Engineer: The target is a Myb-like domain-containing protein from Paxillus rubicundulus: MSPSQAPTSAPVSWSLADVNVLIDEVIAQQAKAGDGLNFRPSVWTSISACPGLSKPVKGGPKTGKSCREKWKRVR

The starting nanobody, numbered sequentially along its chain, is: QVQLQESGGGLVQAGDSLRLSCTTSGSIFNIINVGWFRQAPGEEREFGASIHSYGGTRYADSVKGRFTISRDNAKNTVYLQMNSLKAEDTAVYYCAALRREGPDSDDYRPYWGQGTQVTVSS

Here is the predicted structure of the unmutated complex.
Amino acid sequence: MSPSQAPTSAPVSWSLADVNVLIDEVIAQQAKAGDGLNFRPSVWTSISACPGLSKPVKGGPKTGKSCREKWKRVR
Amino acid sequence: QVQLQESGGGLVQAGDSLRLSCTTSGSIFNIINVGWFRQAPGEEREFGASIHSYGGTRYADSVKGRFTISRDNAKNTVYLQMNSLKAEDTAVYYCAALRREGPDSDDYRPYWGQGTQVTVSS
Repeated sequence: MSPSQAPTSAPVSWSLADVNVLIDEVIAQQAKAGDGLNFRPSVWTSISACPGLSKPVKGGPKTGKSCREKWKRVR
Repeated sequence: QVQLQESGGGLVQAGDSLRLSCTTSGSIFNIINVGWFRQAPGEEREFGASIHSYGGTRYADSVKGRFTISRDNAKNTVYLQMNSLKAEDTAVYYCAALRREGPDSDDYRPYWGQGTQVTVSS
């Protein structure tokens, strides 16, 4: 419940190049785990650390949560 | 369902070129990404190159400038042109496709080929 009342951080910006990196990293992580695409939070944190994702000029950094949320939209 | 068949692997010398092919069949119209991943013995499978439905391509740093991914939609085939091969490129190369399985945006499924061996003698 704690962050639901806080101001939202600046929106995370996702370029097409960022989305392509996300897709490739999700597939790579699935190959390692051998299960479906419902990863633990630590896996999403690892995906967010991929150097191919753009660093923010404006808005918030990519995090495990934002990668997972963006993945839902790619769906 | 989607079937992927890799071909084109083999034994070559350092400096040589190979072209791998990945042919997709079955329910192929909602494939959004095709990529090549590789796995050396005792290593984790790692990203090599990908081509996305909008035509964008991406490469791992270790292969940039040497490998080129391309697609022939008429043949449902994705190619990996591998030039200036090095011993460290020795691996089983797997083709992977990500397909949107249904009208609901929640359904994506990866499909994998069986792999093709590439061995580069130093």

How does it sit?

Analyst: Every structure and binding effect here is a computed prediction, not a measurement. The binder lies along the target helix spanning Leu16 to Lys32. Binder Asn33, Ser50 and His52 hydrogen-bond to target Asp24, and Arg58 forms a salt bridge with it. Framework Phe37 and Trp112 cover target Ile27, while CDR3 reaches target Trp71 and Val74.

Engineer: The first step is I32V/P110F. Ile32 in CDR1 grazes target Ile23 and Val74; Pro110 in CDR3 rests against target Gln30 and Leu37. Agree or disagree: this makes a better binder?

Analyst: Disagree; predicted binding is far worse, with no reliable pose. Phenylalanine may crowd the proline's site, but the changes cannot be separated.

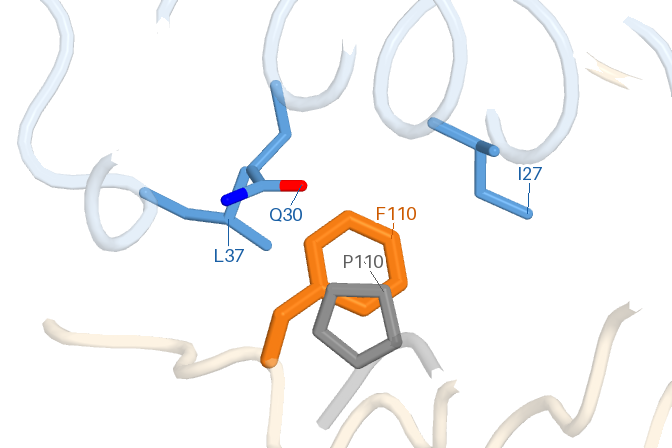
P110F near target Ile27, Gln30 and Leu37, with the old side chain gray, the new orange and the target blue. Each close-up shows one of several predicted models, with close polar atoms joined by dashes; some don't hold up in repeat predictions, and the text doesn't count them.

Engineer: In CDR3, Ser105 brushes target Lys72, and Asp106 brushes target Arg75. Would S105D/D106F strengthen the grip?

Analyst: No, modelled binding stays roughly level, so the start remains the incumbent, our best so far. Phe106 meets target Arg73, Asp105 has no lasting partner, and binder His52 loses its bond to target Asp24. Gain and loss may cancel.

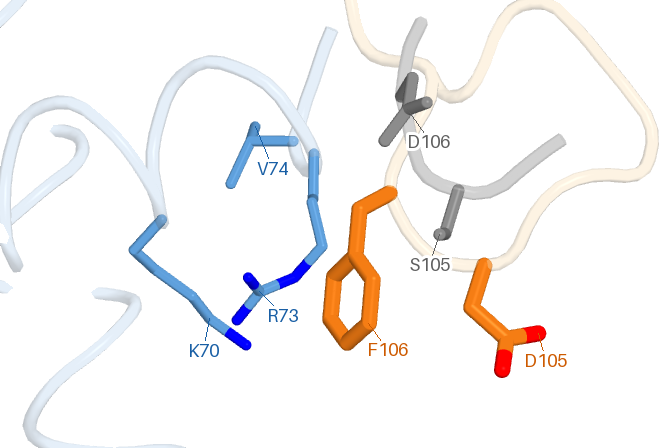
S105D/D106F near target Lys70, Arg73 and Val74, with the old binder overlaid on the new pose.

Engineer: Ser50 in CDR2 bonds to target Asp24. In CDR3, Leu98 contacts target Ile27 and Trp71, while Tyr108 lies against target Trp71 and Val74, bonding to the latter's backbone. Is the effect of S50R/L98S/Y108K positive, negative or null?

Analyst: Strongly negative in the prediction, without a dependable placement. Losing two hydrophobic contacts while enlarging a small polar residue offers several possible causes.

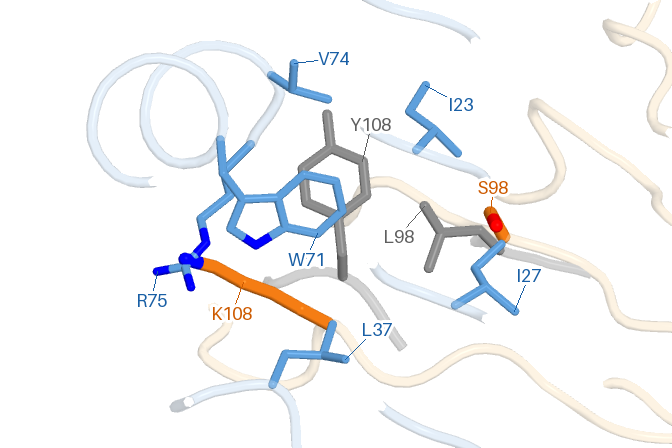
L98S/Y108K overlaid on the earlier pose, near target Ile27, Trp71 and Val74.

Engineer: S105Y/D106P/Y108F replaces the CDR3 residues skimming target Lys72 and Arg75, and the tyrosine on target Trp71 and Val74. Tighter, looser or the same?

Analyst: Tighter, as computed, and it becomes the incumbent. Phe108 keeps the packing without the hydrogen bond, Pro106 meets target Lys72, and binder Arg100 bonds to target Arg75's backbone. Proline may steady the loop, though no change is isolated.

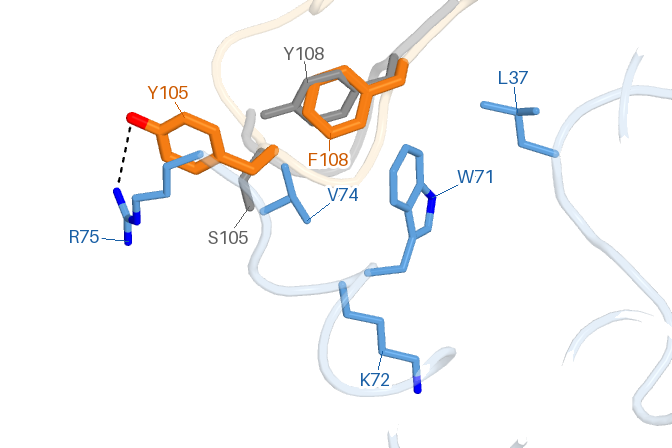
S105Y/Y108F near target Trp71, Lys72 and Val74.

Engineer: In CDR3, Arg100 now holds that backbone, and Tyr105 has no stable contact. Is R100Y/Y105H affinity-enhancing, reducing or neutral?

Analyst: Predicted to be affinity-reducing. Tyr100 keeps the bond and leans on target Arg75, which His105 grazes. However, binder Leu98 leaves target Ile27, which may outweigh packing gained elsewhere.

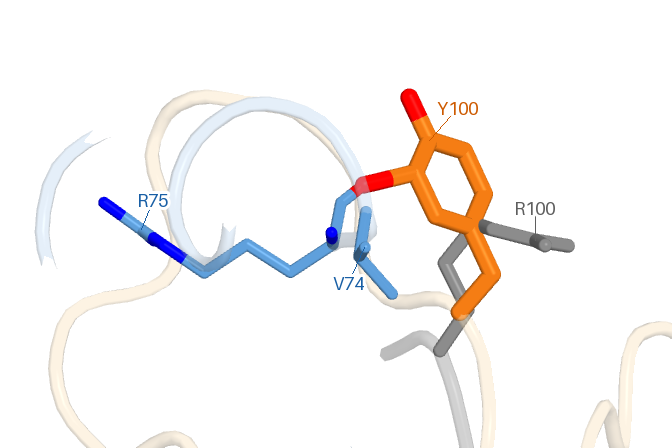
R100Y beside target Val74 and Arg75.

Engineer: Ile32 skims target Ile23, Val74 and Arg75. Arg58 in CDR2 contacts target Val21 and pairs with Asp24. Does the binder attach better after I32D/R58Y?

Analyst: No, it is expected to attach far less well, and its position is unresolved. Either a charge near hydrophobic residues or a ring replacing the salt bridge could be responsible.

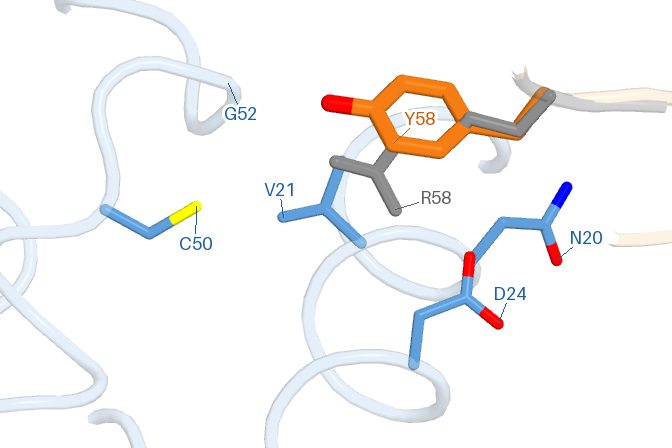
R58Y overlaid on the earlier pose, near target Asn20, Val21 and Asp24.

Engineer: R58K alone keeps a positive charge at the position touching target Val21 and Asp24. Agree or disagree: it beats the incumbent?

Analyst: Disagree; computed binding is far worse, with no trustworthy pose. Charge alone appears insufficient, and hydrogen-bond geometry may matter more.

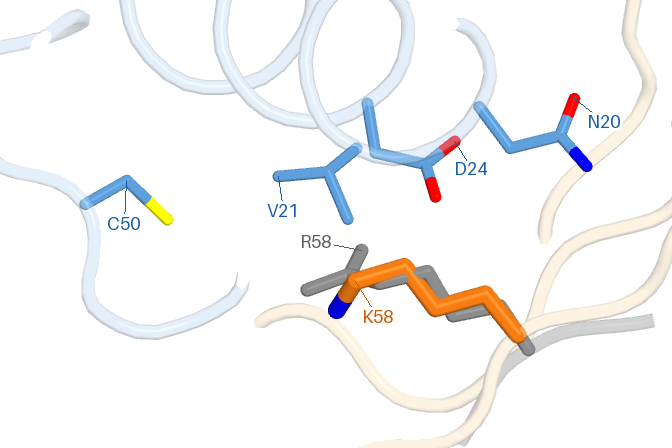
R58K near target Asn20, Val21 and Asp24.

Engineer: Leu98 touches target Ile27 and Trp71, Arg100 holds target Arg75, and Pro106 meets target Lys72. Would L98P/R100Y/P106Y strengthen the grip?

Analyst: No, the predicted grip weakens greatly, and no clear arrangement emerges. Adding one proline and removing another could reshape CDR3, besides sacrificing the leucine's packing.

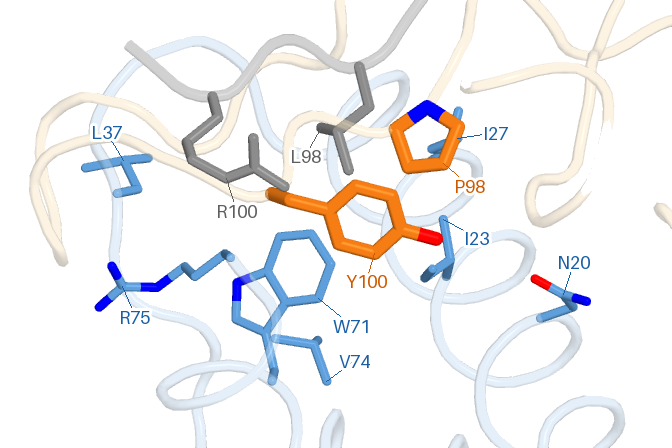
L98P/R100Y near target Ile27, Trp71 and Arg75.

Engineer: Asn33 in CDR1 sits against target Ile23. Is N33G positive, negative or null for affinity?

Analyst: Sharply negative as modelled, leaving the pose uncertain. Glycine probably costs side-chain packing and may loosen the loop.

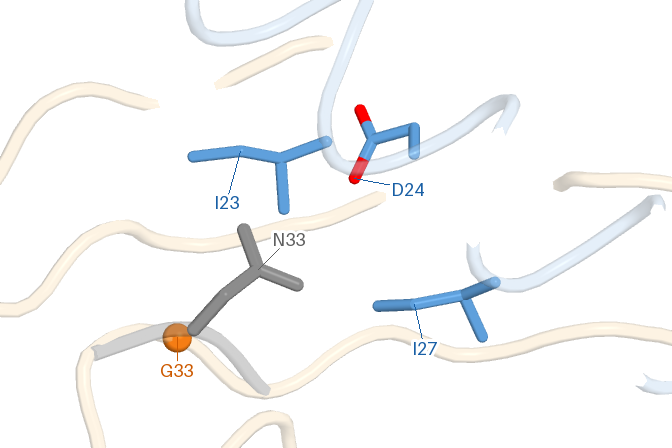
N33G overlaid on the earlier pose, near target Ile23, Asp24 and Ile27.

Engineer: Ile32 lightly touches target Ile23, Val74 and Arg75; Tyr105 lacks a regular partner. What is the verdict on I32T/Y105R?

Analyst: Looser, by prediction. Thr32 makes no consistent contact, Arg105 grazes target Arg75, and binder Arg100 loses its backbone bond, despite extra packing elsewhere. Repulsion between arginines or the missing isoleucine might contribute.

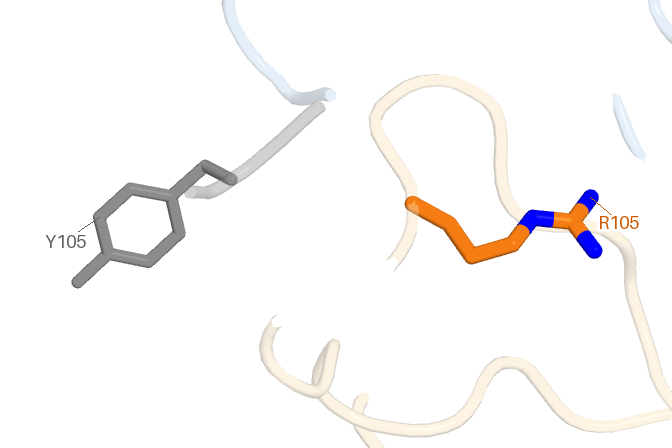
Y105R with the old binder overlaid on the new pose and no target residue close enough to draw.

Engineer: R58N shortens and neutralises the side chain on target Val21 and Asp24. How would you categorise it?

Analyst: Affinity-enhancing in the prediction, so it is carried forward. Asn58 hydrogen-bonds to target Asp24, and binder Pro106 gains target Trp71, although Arg100's backbone bond goes. A compact amide seemingly suits this crowded site better than arginine or lysine.

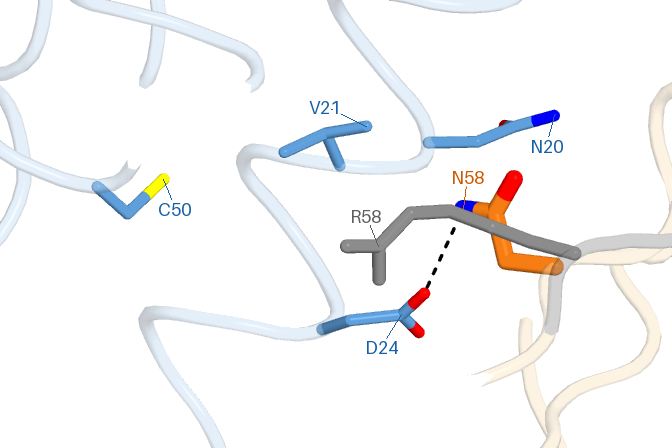
R58N near target Asn20, Val21 and Asp24.

Engineer: Phe29 in CDR1 makes no sustained target contact. Does the binder attach better with F29S?

Analyst: No, it is expected to attach about as before, and the incumbent stays. Ser29 is likewise unengaged, presumably explaining the tolerance.

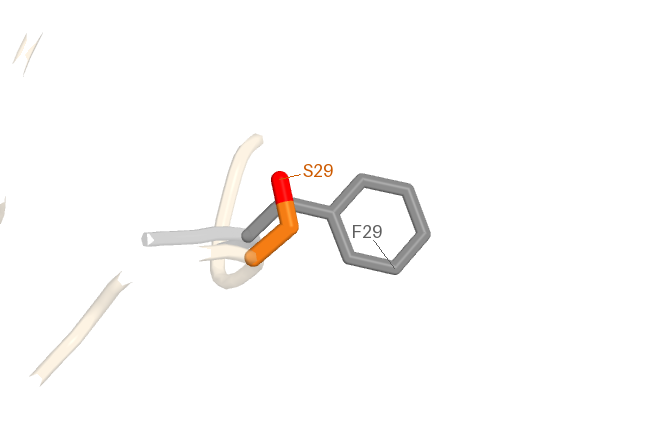
F29S, with no target residue close enough to draw.

Engineer: Leu98 lies against target Ile27 and Trp71, while Arg100 now has no firm contact. Agree or disagree: L98F/R100T binds better?

Analyst: Disagree; modelled binding is far worse, with no convincing pose. The ring may be too bulky, but this step cannot exclude an effect of threonine.

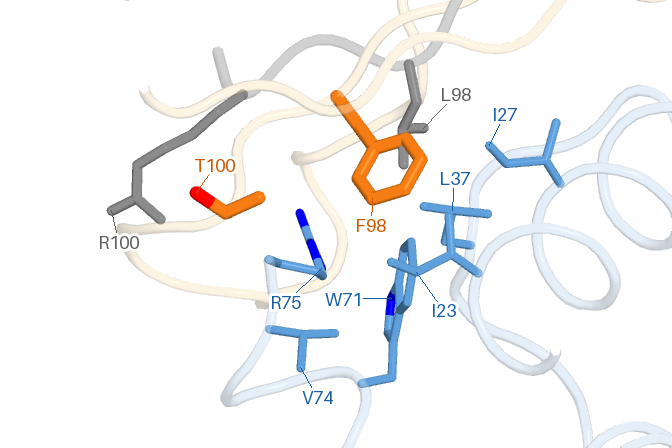
L98F/R100T near target Ile27, Trp71 and Arg75.

Engineer: Tyr54 in CDR2 brushes target Leu16 and Arg75. Pro106 contacts target Trp71 and Lys72, and Pro110 target Gln30 and Leu37. Would Y54M/P106F/P110R strengthen the grip?

Analyst: No, the computed grip is much weaker, and the binder cannot be placed reliably. Removing both prolines may relax a useful CDR3 shape, although the cause is not isolated.

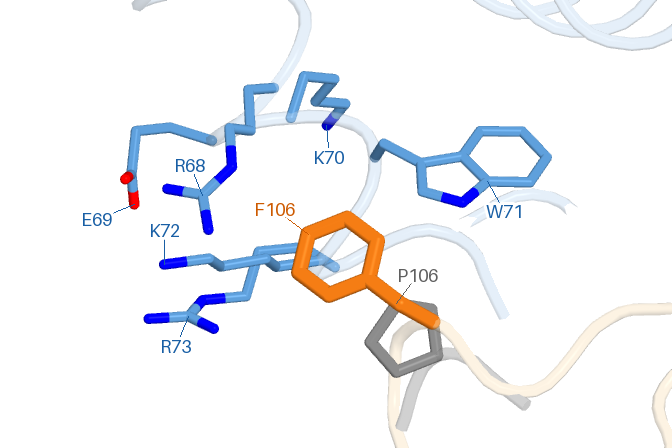
P106F overlaid on the earlier pose, near target Trp71, Lys72 and Arg73.

Engineer: Asn33 rests on target Ile23, and Asp104 in CDR3 has no persistent contact. Is N33F/D104Y positive, negative or null?

Analyst: Positive for predicted affinity, giving a new incumbent. Phe33 spreads across target Ile23, Asp24 and Ile27, while Tyr104 stays unengaged. Binder Glu44 loses its salt bridge to target Lys32. Broader hydrophobic coverage of the helix is a plausible reason, though neither change appears alone.

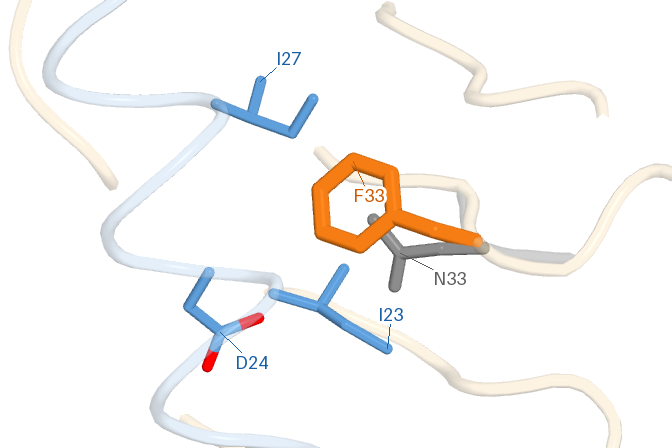
N33F beside target Ile23, Asp24 and Ile27.

Engineer: The backbone of Gly55 in CDR2 bonds to target Asn20. In CDR3, Ala96 skims target Ile27, and Tyr105 target Lys72. Is G55Q/A96I/Y105H tighter, looser or the same?

Analyst: Far looser, as predicted, with no settled pose. The CDR2 turn may need glycine, or isoleucine may overfill the alanine's space.

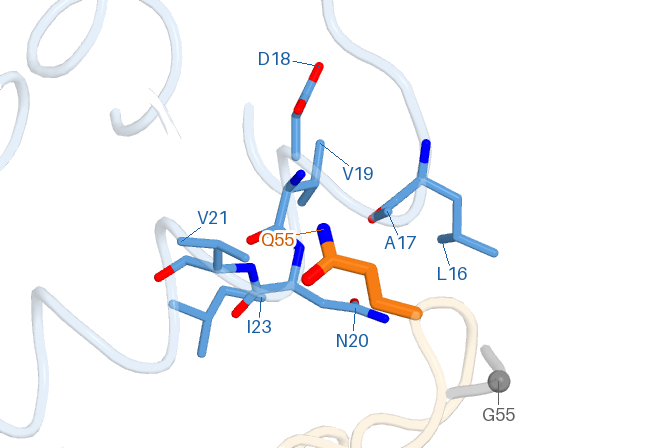
G55Q overlaid on the earlier pose, near target Leu16, Asn20 and Val21.

Engineer: Tyr54 only grazes target Leu16, as Tyr105 does target Lys72. Which category fits Y54D/Y105S?

Analyst: Affinity-neutral, as computed, so it is not kept. Asp54 gains a hydrogen bond to target Asn20 while binder Gly55 loses its own, possibly an even exchange.

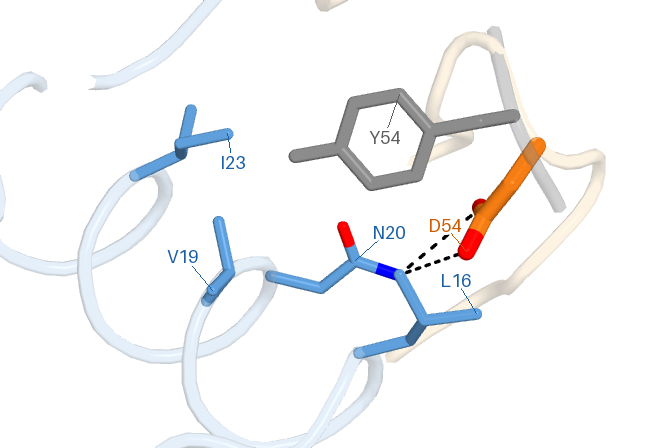
Y54D near target Leu16, Asn20 and Ile23.

Engineer: L98F alone replaces the leucine against target Ile27 and Trp71. Does the binder attach better?

Analyst: No, predicted attachment is far poorer, without a credible pose. This change is enough to do the damage, suggesting the site needs leucine's size and shape as well as its hydrophobicity.

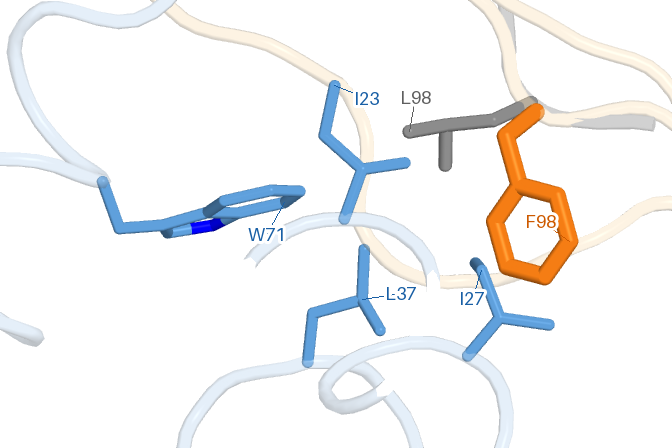
L98F overlaid on the earlier pose, near target Ile27, Leu37 and Trp71.

Engineer: Asn58 bonds to target Asp24, and Pro110 lies against target Gln30 and Leu37. Agree or disagree: N58R/P110D improves on the incumbent?

Analyst: Disagree; expected binding is far worse, and the pose is undetermined. Arginine reverses an earlier gain but was compatible with the starting pose, so a charge beside target Leu37 may add to the loss.

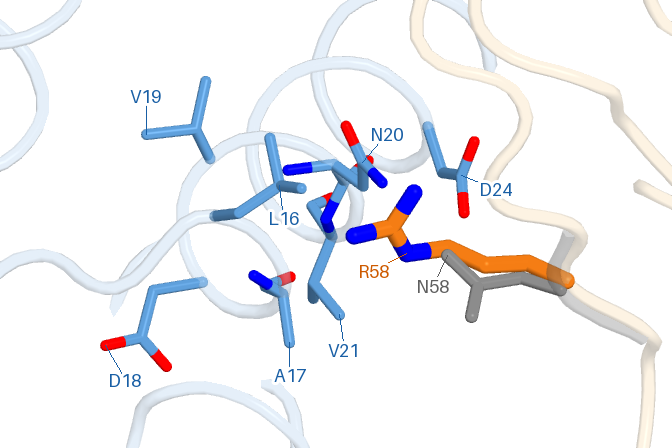
N58R overlaid on the earlier pose, near target Asn20, Val21 and Asp24.

Engineer: Which design is best overall?

Analyst: The one carrying N33F/R58N/D104Y/S105Y/D106P/Y108F, predicted to bind far better than the start, with a confidently modelled interface: QVQLQESGGGLVQAGDSLRLSCTTSGSIFNIIFVGWFRQAPGEEREFGASIHSYGGTNYADSVKGRFTISRDNAKNTVYLQMNSLKAEDTAVYYCAALRREGPYYPDFRPYWGQGTQVTVSS

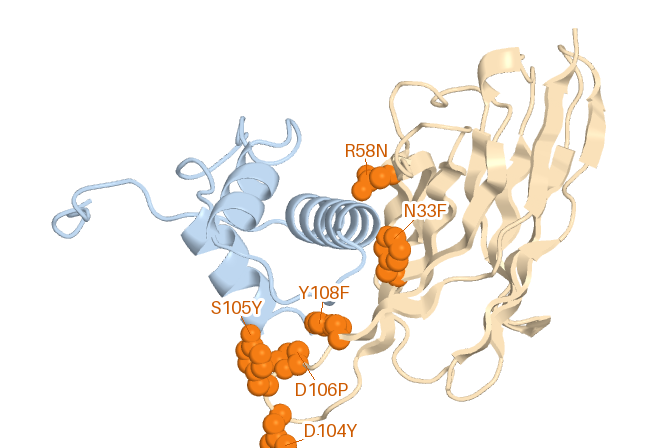
The final complex, with the target pale blue, the binder pale orange and side chains differing from the start as orange spheres.

Engineer: What does this target want from a binder?

Analyst: The predictions favor compact hydrogen-bonding partners around target Asp24, supplied by binder Ser50, His52 and Asn58, with His52 and the Gly55 backbone also holding target Asn20. Beside them, they favor hydrophobic cover over target Ile27 from binder Phe33, Phe37, Leu98 and Trp112. In CDR3, aromatic Phe108 covers target Trp71 and Val74, Pro106 meets target Lys72, and Pro110 meets target Gln30 and Leu37.

The clearest things to avoid in the binder are glycine at 33, lysine at 58 and phenylalanine at 98. Replacing Ile32, Gly55 or Pro110 also looks risky, though that evidence comes only from combined changes. Binder positions 29, 54 and 105 appear more tolerant. At the centre of the interface, the predictions favor side chains that fit closely over those that merely offer opposite charge or more bulk.